Minibinder mutants against a cyclophilin TM1367-like domain-containing protein

Target sequence: MRICITFNNNITVPAELNDSETARKIQDALPLAGRVNTWGHEIYFSIPVKAGLEKGATEVMEIGDIAYWPPGHALCLFFGPTPASVDDKPRAASPVNKIGRFEADSHILKQVPDGARVEIKEA

Starting binder sequence: KVITEKASKEKVLEILEELKKKGKVIYDEDGNIFEAEYEGEIVRFFYDEEDDQLIILTKDGVYRYKVD

Computed backbone of the complex, before any changes:
Amino acid sequence: MRICITFNNNITVPAELNDSETARKIQDALPLAGRVNTWGHEIYFSIPVKAGLEKGATEVMEIGDIAYWPPGHALCLFFGPTPASVDDKPRAASPVNKIGRFEADSHILKQVPDGARVEIKEA
Amino acid sequence: KVITEKASKEKVLEILEELKKKGKVIYDEDGNIFEAEYEGEIVRFFYDEEDDQLIILTKDGVYRYKVD
């Protein structure tokens, strides 16, 4: 499913949700809104979706990954190393479900401040 | 960096309740994200029901207190 992620009503990031069980729950909850939290080169915010870890959940991410983090009920965007990283790859704080990919250069997401408004809707 | 320590459930819940007393809900109308002072640093913290652990996000890493 194609989606649009918009920050502060001025930065729009195209993305694709995959067909995982968690991604389908997120699709059914659209549109979503929240406030950005940053943690290194990760943006996350809580969403009204409850899901457990799926088979294949992992903390090793790639730039462009969208994931769901159960401890925070959070949708996460990874655009570079986090404080949990051991190399240049993003690393989640604990295992996450990969739910899709976003299409933006990392420098665009680095402009998004902690506390920004975020909205997700179907494209 | 990632630091994981095992502790009794009683000890983990004690730390969690102390953080909740000091903390405030930030950026979430449903109360799912907490910020508090912990050992001289402002941190965000979460309880992981699946792995039964307290997760504390810091500027330099993550601390996990796993129930043993």

All structures and binding outcomes below were computed predictions, and none came from an assay.

1. Predicted affinity for V2T+D30Y+D51L: an improvement over the starting design. In the binder's loops, D30 and D51 had made no steady contact, whereas Y30 packed on target S46, I47 and P48, and L51 on target L53 and P95. Burying nonpolar surface where two carboxylates had been idle probably helped, though neither replacement was tested alone. Binder T2 kept little of V2's packing on target A84, and binder Y27 lost its hydrogen bond to target D114. This mutant became the current lead.

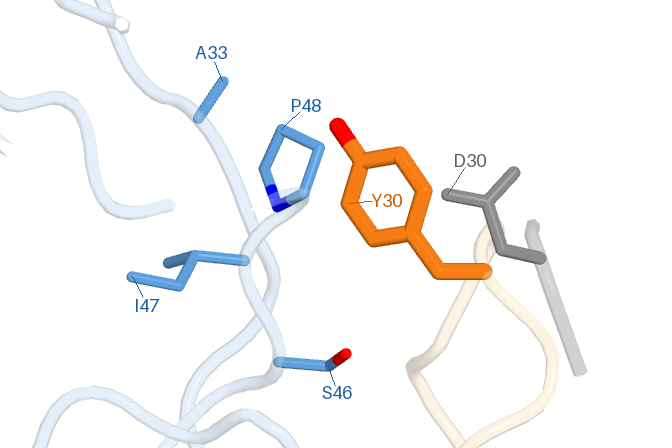
D30Y beside target A33, S46, I47 and P48, with the old side chain gray, the new one orange and target residues blue. The close-ups each come from a single predicted structure, whose polar contacts are dashed; the text follows the consensus of the predictions, so the two can differ.

2. With D28E+N32D+F46Y, the binder was predicted to bind much worse than the current lead. No reliable pose emerged, so the new contacts were unknown. In the lead, binder D28 and N32 both hydrogen-bonded to target S46, and binder F46 lay against target W69, P71 and G72. Lengthening one hydrogen-bond partner and charging the other may have disturbed that loop.

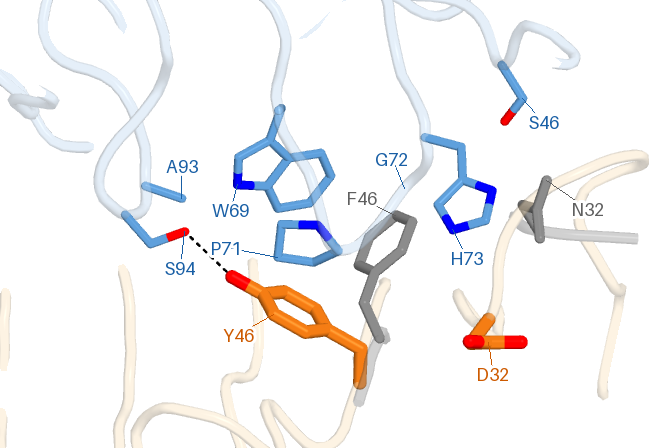
F46Y and N32D with target S46, W69, P71, G72 and H73.

3. The main finding for I33L+G61P+R64E was that it greatly weakened the predicted interaction. The mutant could not be placed with confidence. Binder I33 had packed on target Y44 and S46, and G61 had only grazed target W39 and P83. Binder R64 had formed a salt bridge with target E59 and a hydrogen bond to the target A93 backbone. Reversing its charge could have introduced repulsion, while proline at 61 could have strained the loop.

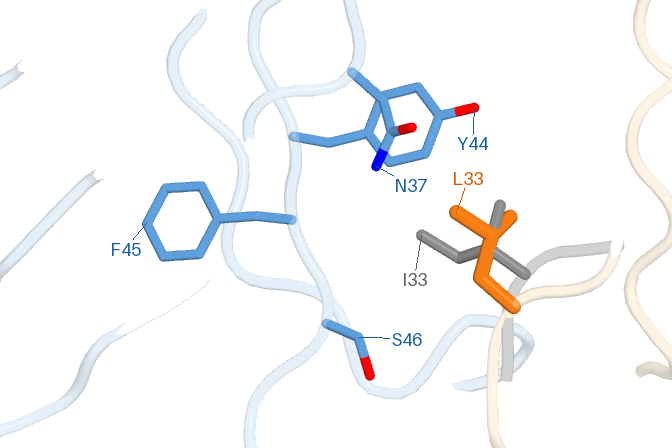
I33L near target N37, Y44, F45 and S46.

4. Next evaluated was I33W+D48L+D60L, modelled as a far looser binder than the current lead. Binder W33 kept contact with target Y44, reached W69 and G72, and hydrogen-bonded to S46. Binder L48 rested on target P71 as the aspartate had, and position 60 stayed at the fringe of target P83. However, binder I55 left target P71 and binder N32 lost its bond to target S46. The bulky indole may have gained its contacts at its neighbors' expense.

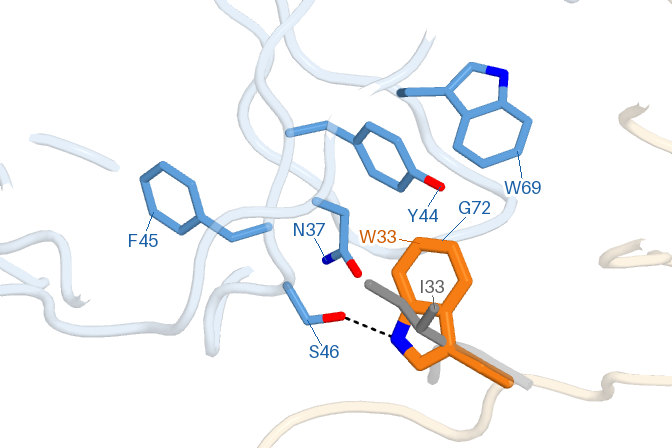
I33W among target N37, Y44, S46, W69 and G72.

5. Predicted binding strength for E50F+L57W+G61M was far lower than for the current lead, and no dependable pose was found. Binder E50 had packed on target G52 and L53 and hydrogen-bonded to the L53 backbone, a bond that a phenylalanine side chain cannot make. Binder L57 had packed on target W39, where tryptophan may have been too large. Methionine also added bulk to the binder loop at 61.

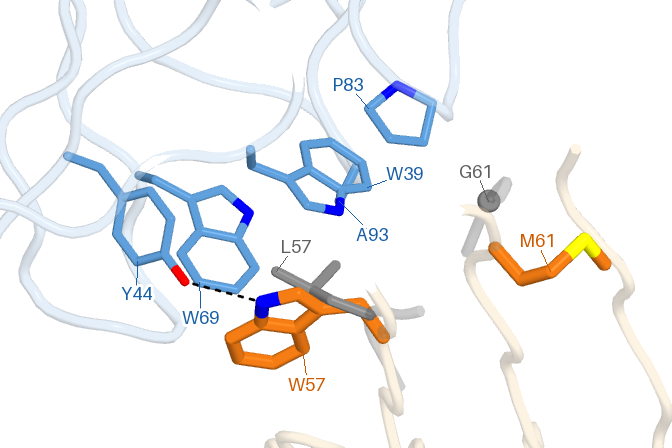
L57W and G61M with target W39, Y44, W69, P83 and A93.

6. Carrying E5I+K59E+V62A, the binder was predicted to be stronger than the current lead. Binder position 5 still had no steady contact, and 59 still only brushed target P83. Binder A62 kept the packing on target W39 but gave up V62's contact with target A93. Binder F46 and L57 regained the packing on target Y44 that they had lost in mutant 1, although hydrogen bonds from binder N32 to target S46 and binder R44 to target Y44 disappeared. The smaller alanine may have let the sheet settle closer, but the contacts did not single out a cause. This mutant became the current lead.

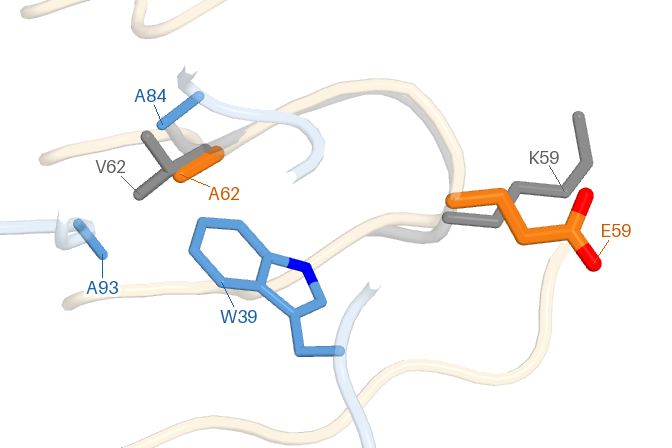
V62A and K59E near target W39, A84 and A93.

7. Predicted affinity for F46L+E50I+Q53I: a steep decline from the current lead. The pose was too uncertain to read. Binder F46 had spanned target Y44, W69, P71 and G72, a patch of rings and backbone that plausibly suited a flat aromatic better than leucine. Isoleucine at binder 50 could not offer a side-chain hydrogen bond to target L53, while binder Q53 had scarcely touched target S94.

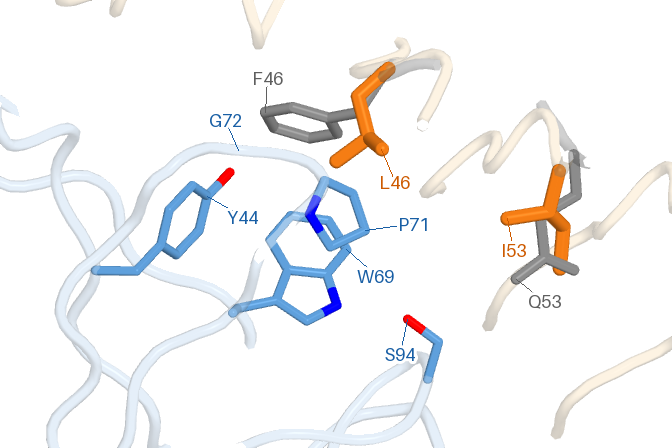
F46L and Q53I, laid onto the lead's pose, with target Y44, W69, P71, G72 and S94.

8. With N32L+D48Y+G61Y, the binder was expected to bind much worse. In the lead, binder N32 hydrogen-bonded to target H73, whereas L32 made no steady contact. Binder Y48 extended the packing from target P71 to P70, and Y61 was as marginal as the glycine. Meanwhile, binder E50 lost its whole hold on target G52 and L53, possibly because the nearby tyrosine at 48 displaced it.

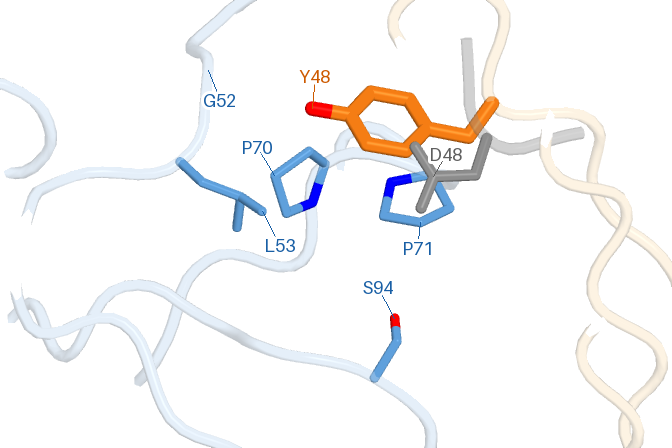
D48Y with target G52, L53, P70, P71 and S94.

9. The main finding for I33S+E50D+D60K was that it weakened the predicted interaction. Binder I33 had packed on target N37 and Y44, and the small, polar serine held neither. Binder D50 still touched target L53 but lost G52 and the backbone hydrogen bond, suggesting that charge could not substitute for glutamate's reach. Binder position 60 remained peripheral.

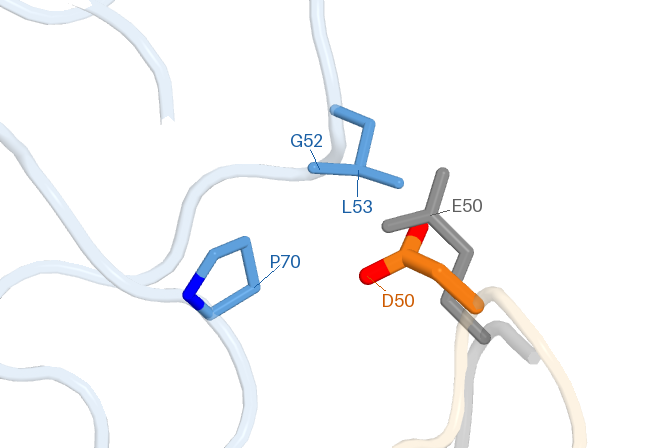
E50D beside target G52, L53 and P70.

10. Next came K1R+D28E+N32I, modelled as a much looser binder than the current lead. None of the new residues made steady contact. The binder lost the backbone pairing of K1 with target P83, along with the hydrogen bonds of D28 to target S46 and N32 to target H73. The pose shifted, and binder R44 lost its bond to target N37. These polar links may have kept the binder in register, though the shift could not be traced to one replacement.

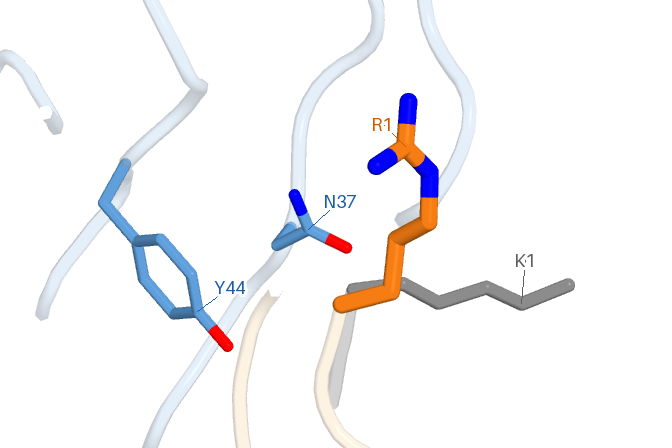
K1R, with the old binder laid onto the new pose and target N37 and Y44 drawn.

11. Predicted binding strength for I33W+F46H+G61I fell far below that of the current lead. No trustworthy pose was obtained. Histidine put a smaller, more polar ring where binder F46 had covered the patch around target W69, and tryptophan added bulk where binder I33 had met target N37 and Y44. Both could have spoiled the fit, as could a branched residue at binder 61.

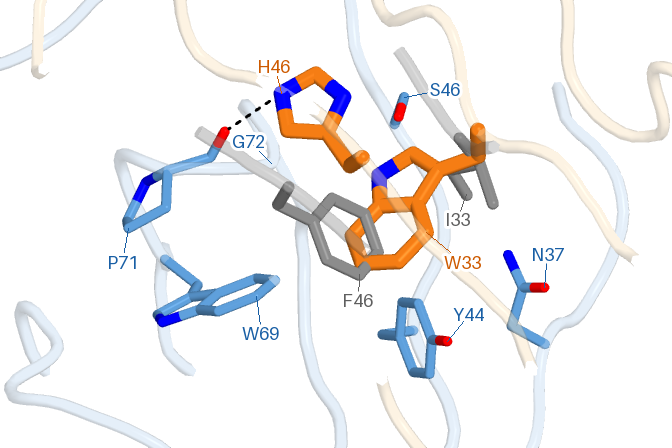
I33W and F46H with target N37, Y44, S46, W69, P71 and G72.

12. Carrying K1T+D48E+D60L, the binder was predicted to be much weaker than the current lead. Binder T1 extended the backbone pairing from target P83 to A84, binder E48 reached target P70 as well as P71, and L60 stayed marginal. Against these gains, binder N32 lost its bond to target H73, and binder E50 lost target G52 and the L53 backbone bond. As in mutant 8, a longer residue at 48 coincided with disruption of E50.

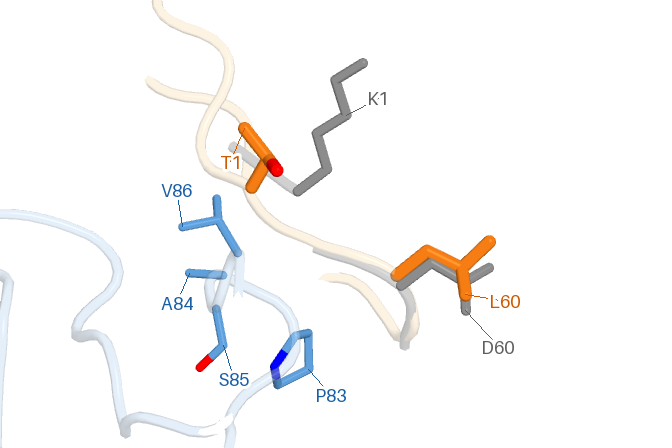
K1T and D60L near target P83, A84, S85 and V86.

13. Predicted affinity for R44Q+F46Y+E59K: a large decline from the current lead. Binder R44 had hydrogen-bonded to target N37 and formed a salt bridge with target D114, but the shorter, neutral glutamine only grazed target Y44. Binder Y46 kept the phenylalanine's packing and added a hydrogen bond to target Y44. Binder 59, returned to lysine, remained at the edge of target P83. Losing the arginine was the likeliest cost, although it was not isolated.

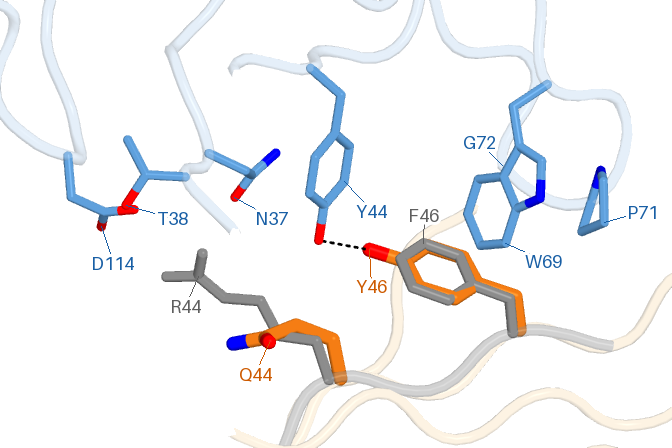
F46Y and R44Q with target N37, Y44, W69, P71, G72 and D114.

14. With E29T+L51V+L57H, the binder was predicted to bind much worse. Binder position 29 stayed marginal, and the shorter V51 no longer reached target L53. Binder H57 kept the leucine's contacts with target W39 and Y44 and added W69, but burying a polar imidazole among those rings may have been costly. Binder F46 also lost target G72, and binder E50 lost its backbone bond to target L53.

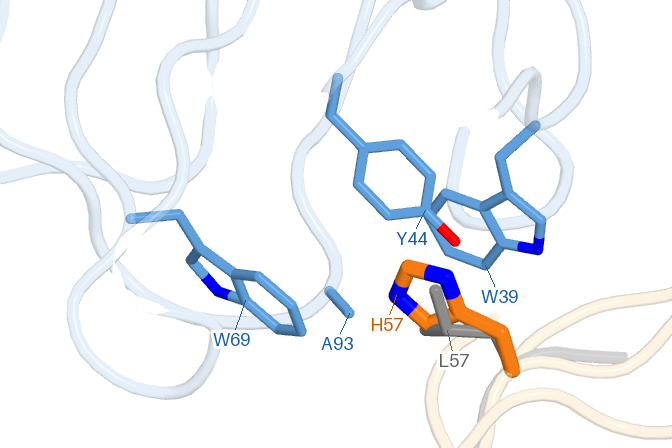
L57H among target W39, Y44, W69 and A93.

15. The main finding for T58E+D60W+G61M was that it sharply weakened the predicted interaction. The mutant had no well-defined pose. Binder T58 had bonded to target W39 through its backbone, while D60 and G61 had hardly touched the target. Three larger side chains, with the loss of glycine's flexibility, may have reshaped the loop that presented that bond.

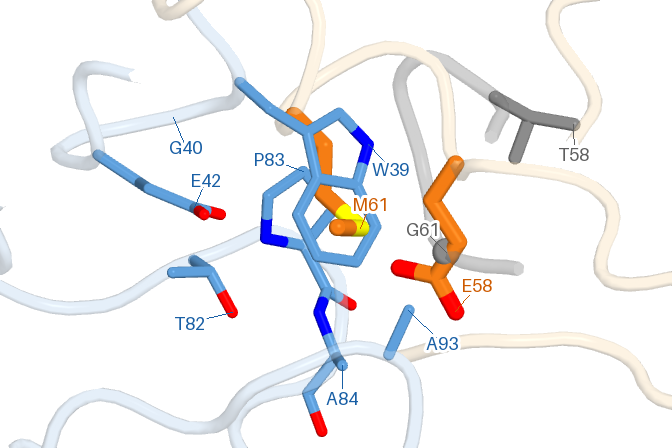
G61M and T58E, laid onto the lead's pose, near target W39, G40, E42 and P83.

16. The mutant evaluated was I26G+E29L+E50R, modelled as a far looser binder than the current lead. Binder G26 lost the isoleucine's faint contact with target N37, while L29 gained packing on target A33. Binder R50 kept target G52 but bonded to the backbone of A51 instead of L53. Binder L51 also left target L53, and binder Y27 left target R35. Releasing L53 may have outweighed the new contacts.

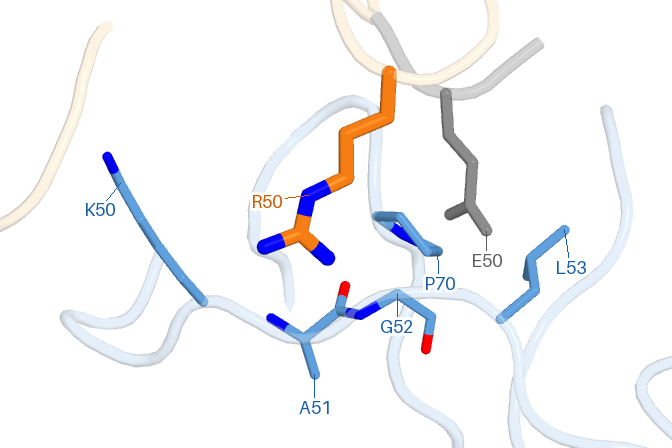
E50R with target K50, A51, G52, L53 and P70.

The best design overall was mutant 6, which carried V2T+D30Y+D51L and E5I+K59E+V62A. It had a confident modelled interface and was predicted to bind far better than the start.

Final binder sequence: KTITIKASKEKVLEILEELKKKGKVIYDEYGNIFEAEYEGEIVRFFYDEELDQLIILTEDGAYRYKVD

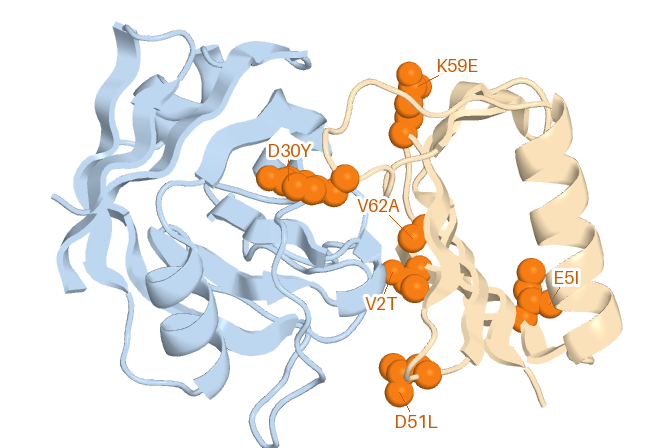
The final complex, with the target pale blue, the binder pale orange and side chains differing from the start as orange spheres.

Because replacements always came in groups, preferences at single positions remained inferences. The predictions favored a nonpolar center, with binder F46, I55, L57, I33 and a small A62 covering target W39, Y44, W69 and P71. At the rim, they favored an aromatic at binder 30 against target S46 to P48, and leucine at binder 51 against target L53.

Around that center, they favored polar groups of the right length and charge: binder R44 for target N37 and D114, binder R64 for target E59, binder E50 for the target L53 backbone, and binder D28 and N32 for target S46 and H73. Backbone bonds from binder K1 to target P83 and binder T58 to target W39 completed the interface.

The predictions disfavored mutants that replaced binder I33, F46, E50, L57 or G61, enlarged D48, or removed either arginine. Added contacts repeatedly failed to improve predicted binding when established ones were lost, especially those of binder E50 with target G52 and L53.